Side-chain changes in a nanobody against an MqsR family toxin

The target is a type II toxin-antitoxin system MqsR family toxin from Coriobacteriales, or possibly one domain of it: MAGTRNRPTYDLDEVRDLVMADHSRMRSRADRFVRAHYGMMAREVVRSVFAAMRREHFVKSVELEKRPGTWADVYVRMVYDDVEWYVKFFIDGDEPTVEIWSLNWDGTVH

The starting nanobody, numbered sequentially along its chain, is: QVQLVESGGGLVQAGGSLRLSCAASGYISDDYSVGWFRQAPGKEREGVAAMFWDVDRALYADSVKGRFTISRDKGKNTVYLQMDSLKPEDTATYYCAAGDWFGLGGGLDHWGQGTQVTVSS

Here is the predicted structure of the unmutated complex.
Amino acid sequence: MAGTRNRPTYDLDEVRDLVMADHSRMRSRADRFVRAHYGMMAREVVRSVFAAMRREHFVKSVELEKRPGTWADVYVRMVYDDVEWYVKFFIDGDEPTVEIWSLNWDGTVH
Amino acid sequence: QVQLVESGGGLVQAGGSLRLSCAASGYISDDYSVGWFRQAPGKEREGVAAMFWDVDRALYADSVKGRFTISRDKGKNTVYLQMDSLKPEDTATYYCAAGDWFGLGGGLDHWGQGTQVTVSS
Repeated sequence: MAGTRNRPTYDLDEVRDLVMADHSRMRSRADRFVRAHYGMMAREVVRSVFAAMRREHFVKSVELEKRPGTWADVYVRMVYDDVEWYVKFFIDGDEPTVEIWSLNWDGTVH
Repeated sequence: QVQLVESGGGLVQAGGSLRLSCAASGYISDDYSVGWFRQAPGKEREGVAAMFWDVDRALYADSVKGRFTISRDKGKNTVYLQMDSLKPEDTATYYCAAGDWFGLGGGLDHWGQGTQVTVSS
């Protein structure tokens, strides 16, 4: 059974540094969304959305149903390309990598 | 596996109100979002409202802001859409959806079969 926390599990500065260094992977659903709308610019989109991410965008940290024991942080309302974004991610591995579980427009035009 | 069933649709005069319900069978995960979508004949399906299942944070399409309210009752495993000040352009089949996605874009995993809302002038 999944849980929810009202504080981030991961340090946002570390997350942003890892993403900017391309130490990140997208789950196939997130990758498909970005490729469908931005083509070969997927890495730039990922970096840009995470660069816009601030503490006030945080919503919750949630235990993933499909990966029990793994907590993911949820951020919304980052603006890139005149739309607002929804992001869910966790850090995995001993050489840490940001695993991008969700990355899509939330449907709000900015 | 989550199954969703909408109810509460019907015929109503413009300016009236309806409350849609979406009963879920099965567990809705805290990492899920829920939403309402609609499709009118000859038009593409559009997102109406969405919210997180576990946190009271919602989004609305511009066309329904101030008139529609999404809510849920975790104890009853149910999602609601309160529709006030209804207009003929709100006429559509309304679908409930849930999944590991947040937004009006329709990337949700589980969908109901829909309930018809008809607003007469």

Every structure and outcome here is a computed prediction, and nothing has been measured.

What does p.Arg57Tyr do to the starting design, our first baseline? The binder's Arg57, in CDR2, sits near the like charge of target Arg77.

Prediction: The variant is inferior by the score. Tyrosine rests against target Arg77 and Leu103, but the nanobody adopts a different pose. Removing a repulsion may count for little if the binding arrangement is disturbed.

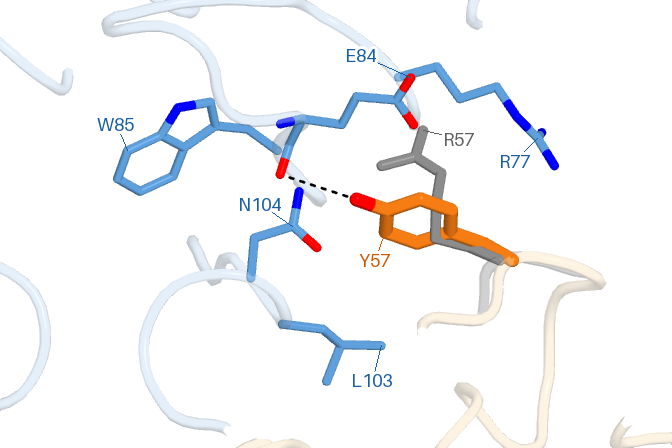
The p.Arg57Tyr site near target Arg77 and Leu103, with the old binder laid onto the new pose, the old side chain gray, the new one orange and target residues blue. These views use one predicted model apiece and draw its polar contacts as dashes; the discussion ignores those that don't recur across predictions.

How does p.Asp30Asn/p.Asp109Glu compare? Asp30, in CDR1, touches target Ala2 and hydrogen-bonds through its backbone to target Lys60. Asp109, in CDR3, forms a salt bridge with target Arg29.

Prediction: Far superior by the score, this variant becomes the baseline. Asn30 keeps the old contacts and adds a hydrogen bond to the Ala2 backbone, plausibly because an amide can donate one where a carboxylate cannot. Glu109 reaches target Lys66 as well as Arg29, and binder Leu104 meets target Gly107. This comparison cannot separate the two changes.

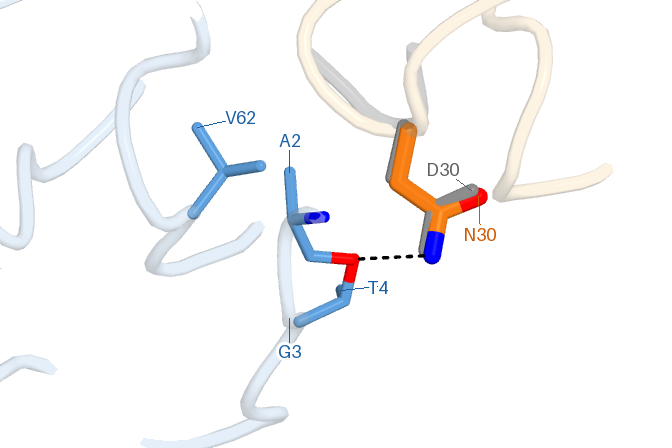
The p.Asp30Asn change beside target Ala2, Gly3 and Thr4.

What follows from p.Trp101Thr? The binder's Trp101, in CDR3, lies against target Arg29, Phe33 and Asn104.

Prediction: The variant is superior by the score and is carried forward. Threonine gives up the ring's packing and hydrogen-bonds to Asn104. A small polar side chain may suit this spot better than a broad aromatic one.

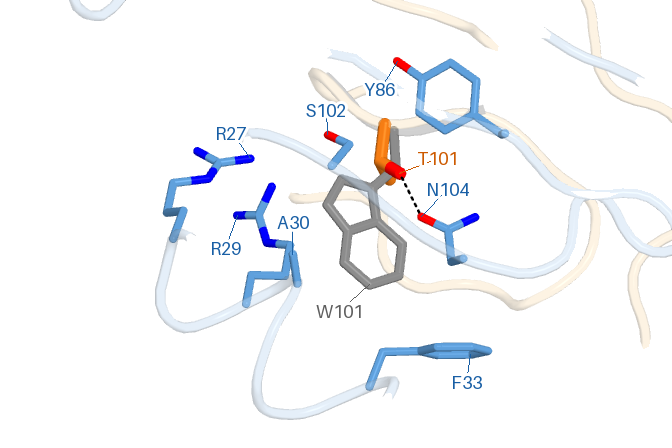
The p.Trp101Thr change among target Arg29, Phe33 and Asn104.

Where does p.Tyr32Phe/p.Asp54Thr lead? In this baseline Tyr32, in CDR1, only grazes target Lys60. Asp54, in CDR2, nestles against target Thr4 and Lys60, with a hydrogen bond to the first and a salt bridge to the second.

Prediction: By the score it is far inferior. The nanobody cannot be placed with confidence, so no new contacts can be read. Losing the Lys60 salt bridge is a plausible cause, but the missing tyrosine hydroxyl could also matter.

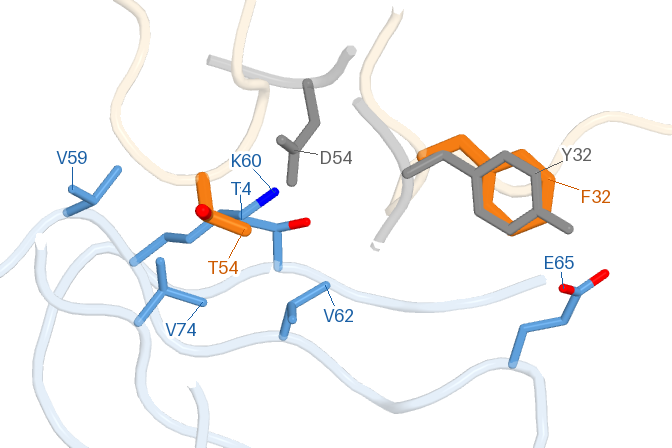
The p.Tyr32Phe/p.Asp54Thr variant laid onto the earlier design's pose, near target Thr4, Lys60 and Glu65.

What about p.Val55Trp/p.Glu109Tyr? Val55, in CDR2, leans on target Lys60, while Glu109 now pairs with target Lys66.

Prediction: This pair is inferior by the score. Trp55 spreads over target Thr4, Asn6 and Lys60, and Tyr109 touches target Asp106. The pose shifts, and binder Asn30 loses its hydrogen bond to target Ala2. Added bulk, the lost salt bridge or both may be responsible.

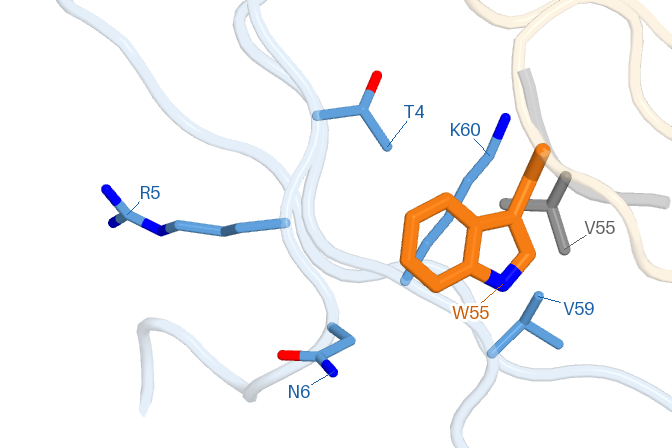
The p.Val55Trp change near target Thr4, Asn6 and Lys60.

How does the design respond to p.Thr101Tyr? The binder's Thr101 holds a hydrogen bond to target Asn104.

Prediction: The result is inferior by the score. Tyrosine touches Asn104 without making that bond. As with tryptophan, a ring seems a poor substitute for a hydroxyl held close to the backbone.

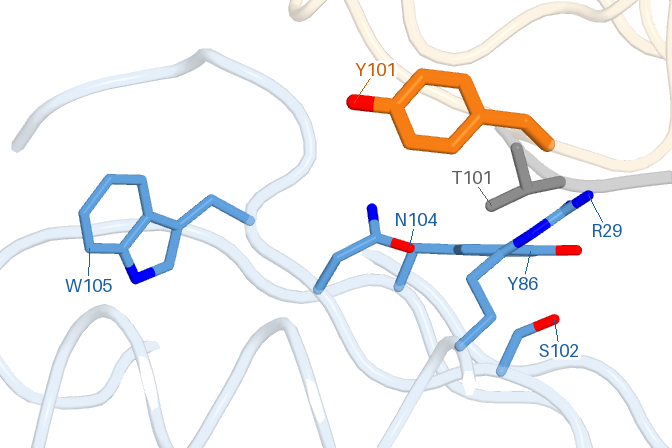
The p.Thr101Tyr change near target Arg29 and Asn104.

What happens with p.Arg57Ser? The binder's Arg57 still lies close to positively charged target Arg77.

Prediction: The score rates this variant far inferior. Serine touches target Val59, the pose shifts, and CDR1 loses contacts with target Ala2, Leu64 and Glu65. Both replacements of Arg57 move the nanobody, suggesting that arginine helps set the pose, although its own contacts do not show how.

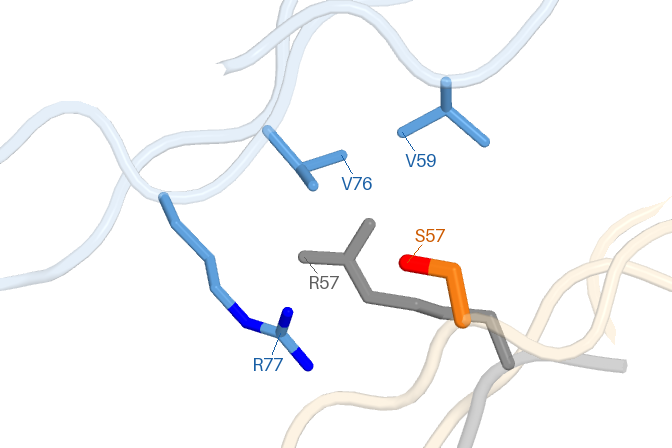
The p.Arg57Ser change beside target Val59, Val76 and Arg77.

What is the effect of p.Asp100Tyr/p.Thr101Glu? Asp100, in CDR3, forms salt bridges with target Arg27, Arg29 and Lys66 and hydrogen-bonds to target Trp101 and, through its backbone, Lys88. Binder Thr101 bonds to target Asn104.

Prediction: The variant is about level by the score, and the baseline stays. Tyr100 hydrogen-bonds to target Glu65 and lies along Lys66. Glu101 takes over the bridges to both arginines and bonds to target Ser102 and Asn104. Moving the negative charge one position along may compensate for its removal.

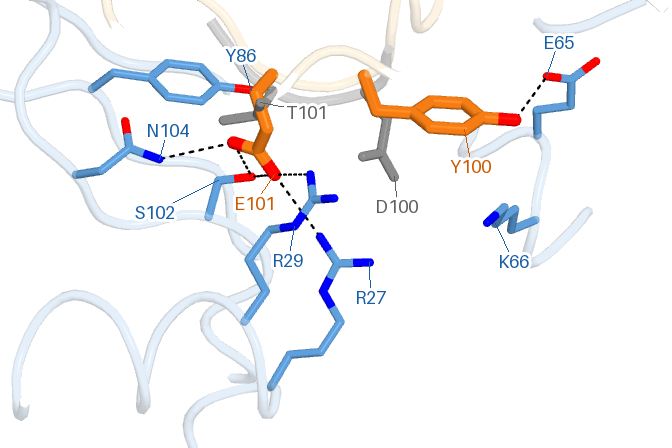
The p.Asp100Tyr/p.Thr101Glu changes among target Arg27, Arg29, Glu65, Lys66 and Asn104.

And p.Glu109Asp, which restores the starting residue? The binder's Glu109 currently makes its salt bridge with target Lys66.

Prediction: It is superior by the score and becomes the baseline. Asp109 pairs with target Arg29, a partner that may better suit the shorter acid. This also suggests that Asn30 drove the earlier joint gain, although position 101 has changed since then.

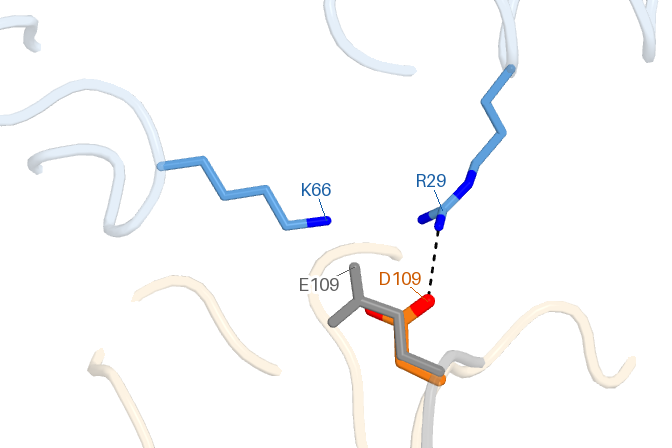
The p.Glu109Asp change with target Arg29 and Lys66.

What comes of p.Asp31Ser/p.Gly107Leu? Asp31, in CDR1, fits against target Val62, Leu64 and Glu65. It hydrogen-bonds to the Glu65 backbone despite the nearby like charge, and its own backbone bonds to target Lys88. Binder Gly107, in CDR3, just brushes target Arg29.

Prediction: Together the changes are inferior by the score. Ser31 retains only the Val62 contact, while Leu107 reaches target Phe33 and Asn104. Binder Tyr32 loses the contact with Glu65 that it has in this baseline. The thinner network at position 31 may be the cost, but neither change is tested alone.

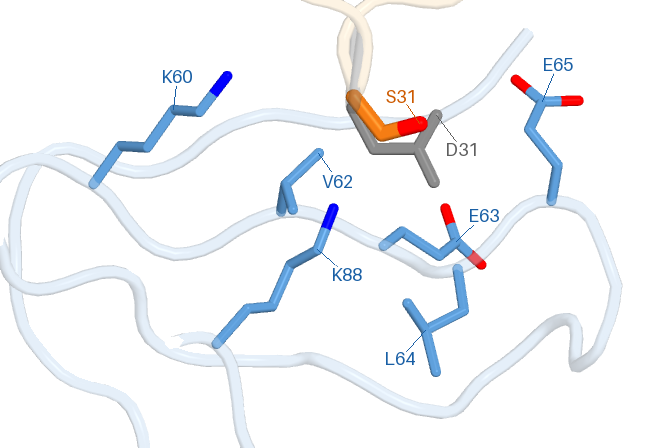
The p.Asp31Ser change beside target Val62, Leu64, Glu65 and Lys88.

How does p.Thr101Asp fare? It puts an acid in place of the binder threonine that hydrogen-bonds to target Asn104.

Prediction: Here the variant is far inferior by the score. Aspartate keeps that bond, so the local contact does not explain the result. Elsewhere, binder Tyr32 loses its hydrogen bond to target Glu65, and binder Phe102 leaves target Val76. An acid beside Asp100 may strain the loop, whereas the tolerated Glu101 came with Asp100 replaced.

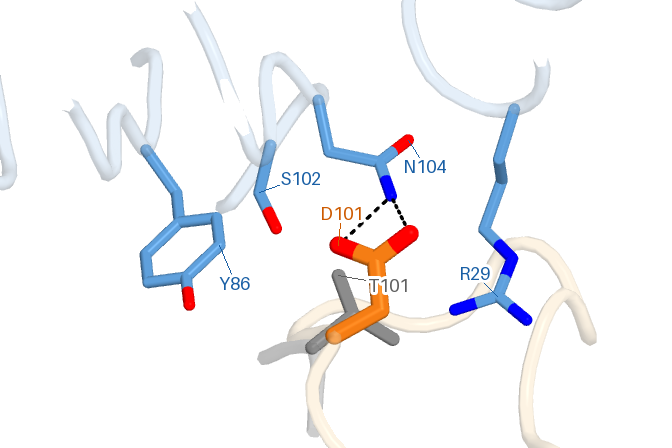
The p.Thr101Asp change near target Arg29, Ser102 and Asn104.

What should we expect of p.Phe102Gly? Phe102, in CDR3, sits against target Val76, Tyr86 and Asp106, and its backbone hydrogen-bonds to target Asn104.

Prediction: Glycine is inferior by the score. The backbone bond survives, but the ring's contacts vanish. Covering the nonpolar surface of Val76 and Tyr86 is probably an important part of this residue's role.

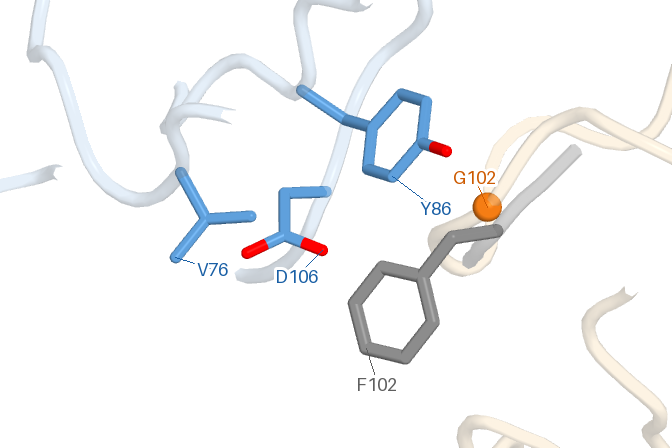
The p.Phe102Gly change with target Val76, Tyr86 and Asp106.

Where does p.Asp31Tyr stand? The binder's Asp31 touches target Val62, Leu64 and Glu65 and makes hydrogen bonds with the Glu65 backbone and Lys88.

Prediction: It stands far inferior to the baseline by the score. Tyrosine still touches Val62 and Glu65 but makes neither bond, and binder Ser29 and Tyr32 lose their packing against Glu65. Aspartate's compact shape and bonding seem to outweigh its charge repulsion, which also fits the serine variant.

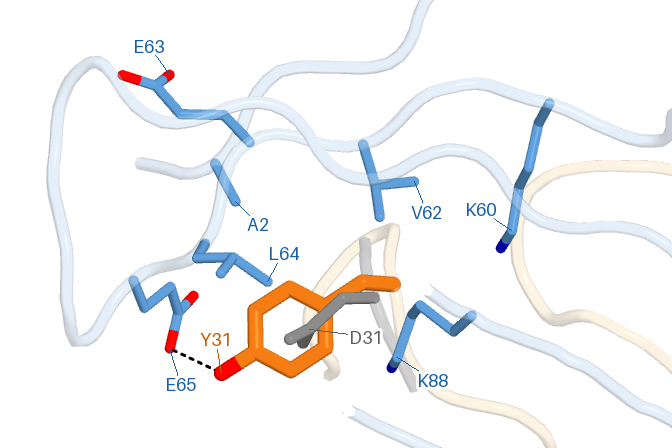
The p.Asp31Tyr change among target Val62, Leu64, Glu65 and Lys88.

What does p.Asp109Tyr bring? The binder's Asp109 is paired with target Arg29.

Prediction: By the score, the variant is inferior. Tyrosine finds no stable partner on the target, and CDR1 loses contacts with target Leu64 and Glu65. The likely reason is that a neutral ring cannot replace the salt bridge.

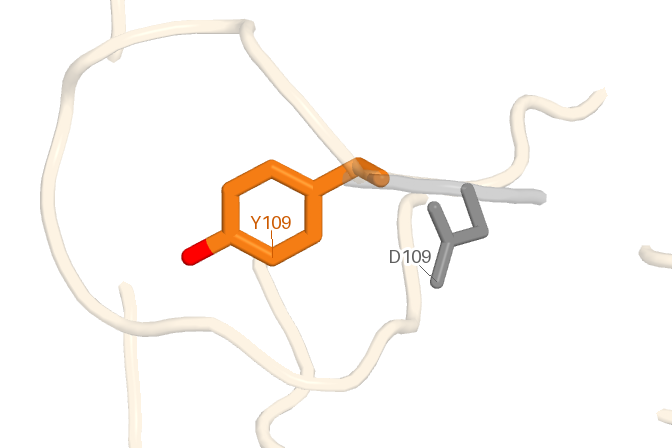
The p.Asp109Tyr site, with the old binder laid onto the new pose and no target residue near enough to be drawn.

How does p.Gly107Asn play out? The binder's Gly107 makes only glancing contact with target Arg29.

Prediction: The score is essentially unchanged, and the baseline keeps glycine. Asparagine settles against Arg29 without a hydrogen bond. There seems to be room for this side chain but little to gain from it.

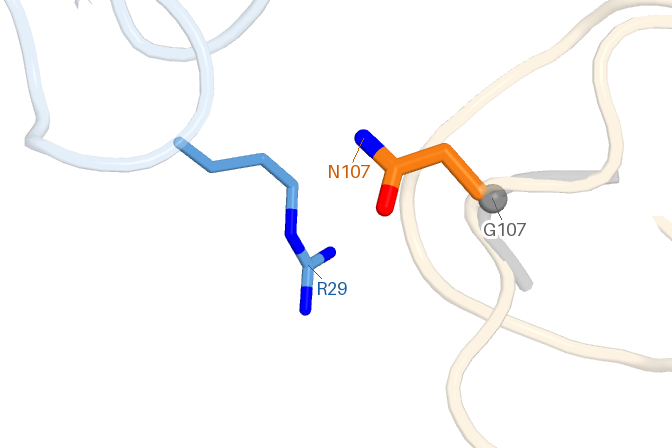
The p.Gly107Asn change next to target Arg29.

What happens when p.Thr101Lys replaces the binder's hydrogen-bonding partner for target Asn104?

Prediction: Lysine proves inferior by the score. It only skims target Arg29, Tyr86, Ser102 and Asn104, and the bond is gone. A long, positive side chain is probably ill suited to a site so near an arginine.

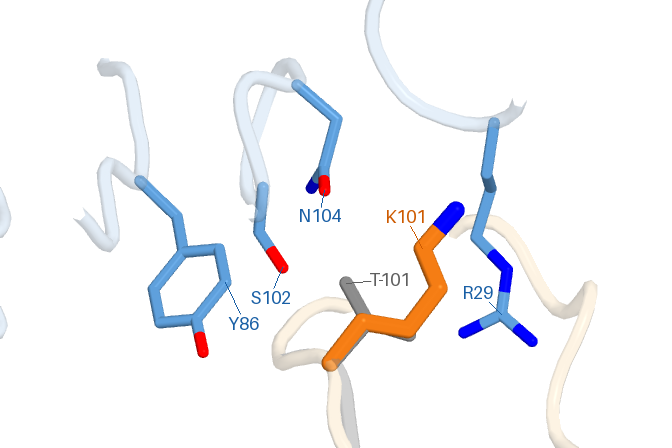
The p.Thr101Lys change near target Arg29, Tyr86, Ser102 and Asn104.

What do we get from p.Ser29Glu/p.Asn30Ser? In CDR1, Ser29 rests on target Glu65, while Asn30 hydrogen-bonds to the backbone of target Ala2 and, through its own backbone, to target Lys60.

Prediction: The combination is far inferior by the score. Glu29 brings a negative charge up against Glu65, Ser30 keeps only the Lys60 bond, and binder Tyr32 loses its hold on Glu65. Both the repulsion and the missing Ala2 bond could contribute.

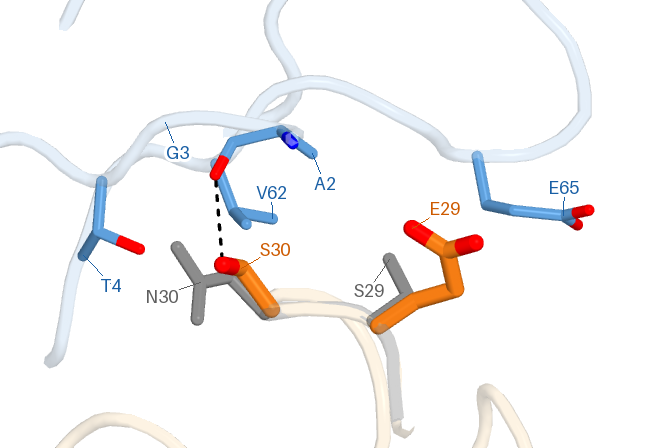
The p.Ser29Glu/p.Asn30Ser changes near target Ala2 and Glu65.

How does p.Phe102Ser compare? The binder's Phe102 covers target Val76, Tyr86 and Asp106, with a backbone bond to target Asn104.

Prediction: Serine leaves the design far inferior by the score. It touches Tyr86 and hydrogen-bonds to Asp106, but the Val76 contact and Asn104 bond disappear, and binder Phe52 loses contact with target Val74. As with glycine, the missing ring is the likely cause, and a new polar bond does not make up for it.

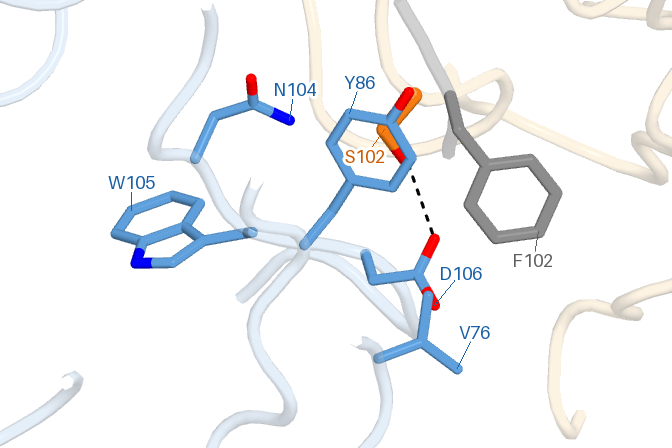
The p.Phe102Ser change among target Val76, Tyr86, Asn104 and Asp106.

What results from p.Gly103Arg? The binder's Gly103, in CDR3, lightly touches target Asp106.

Prediction: This variant is far inferior by the score. Arginine lies against Asp106 without forming a salt bridge, and neighbouring binder Phe102 loses both its Asp106 contact and its backbone bond to target Asn104. Glycine's small size or flexibility may be what lets Phe102 sit properly.

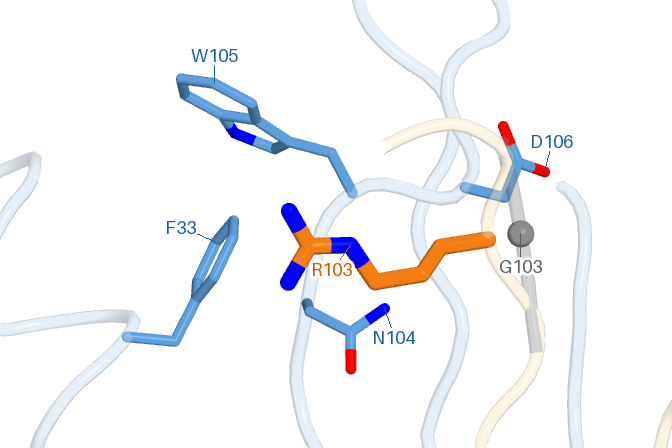
The p.Gly103Arg change near target Phe33, Asn104 and Asp106.

The best design overall is p.Asp30Asn/p.Trp101Thr, with position 109 back at aspartate. It is far superior to the start by the score, and its interface is predicted with confidence.

Its sequence is: QVQLVESGGGLVQAGGSLRLSCAASGYISNDYSVGWFRQAPGKEREGVAAMFWDVDRALYADSVKGRFTISRDKGKNTVYLQMDSLKPEDTATYYCAAGDTFGLGGGLDHWGQGTQVTVSS

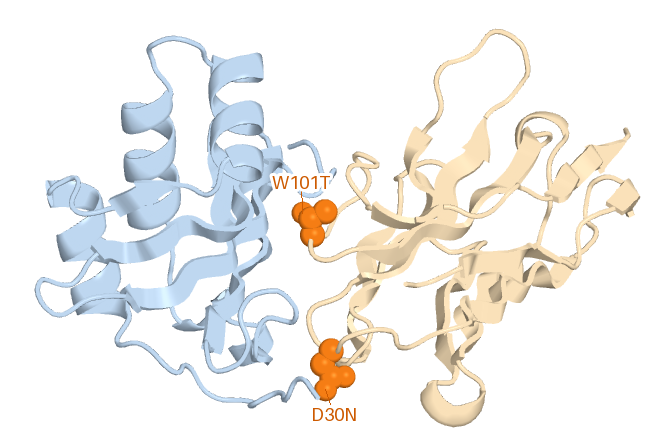
The whole final complex, with the target pale blue, the binder pale orange and the side chains that differ from the start as orange spheres.

What, then, does this target want from a binder? In CDR1, the predictions favor an amide at position 30 to bond with the target's Ala2 backbone, and aspartate at 31 along target Val62, Leu64 and Glu65. Binder Ser29 and Tyr32 also meet Glu65, and many inferior variants lose the Tyr32 contact. In CDR2, they favor keeping Arg57 despite its positive neighbour. Binder Asp54 pairs with target Lys60 and Phe52 covers target Val59, Val74, Val76 and Tyr86, though the former is changed only in a pair and the latter never.

In CDR3, the predictions favor acids facing target Arg27, Arg29 and Lys66, supplied by Asp100 and Asp109. They also favor small, neutral threonine at 101 to bond with target Asn104, a phenylalanine ring at 102 over target Val76 and Tyr86, and glycine at 103. They weigh against rings at 31, 101 and 109, lysine at 101 or an acid there alongside Asp100, small residues at 102, and added bulk at 103. A new contact or a relieved repulsion tends not to help when it disturbs the surrounding hydrogen bonds and packing.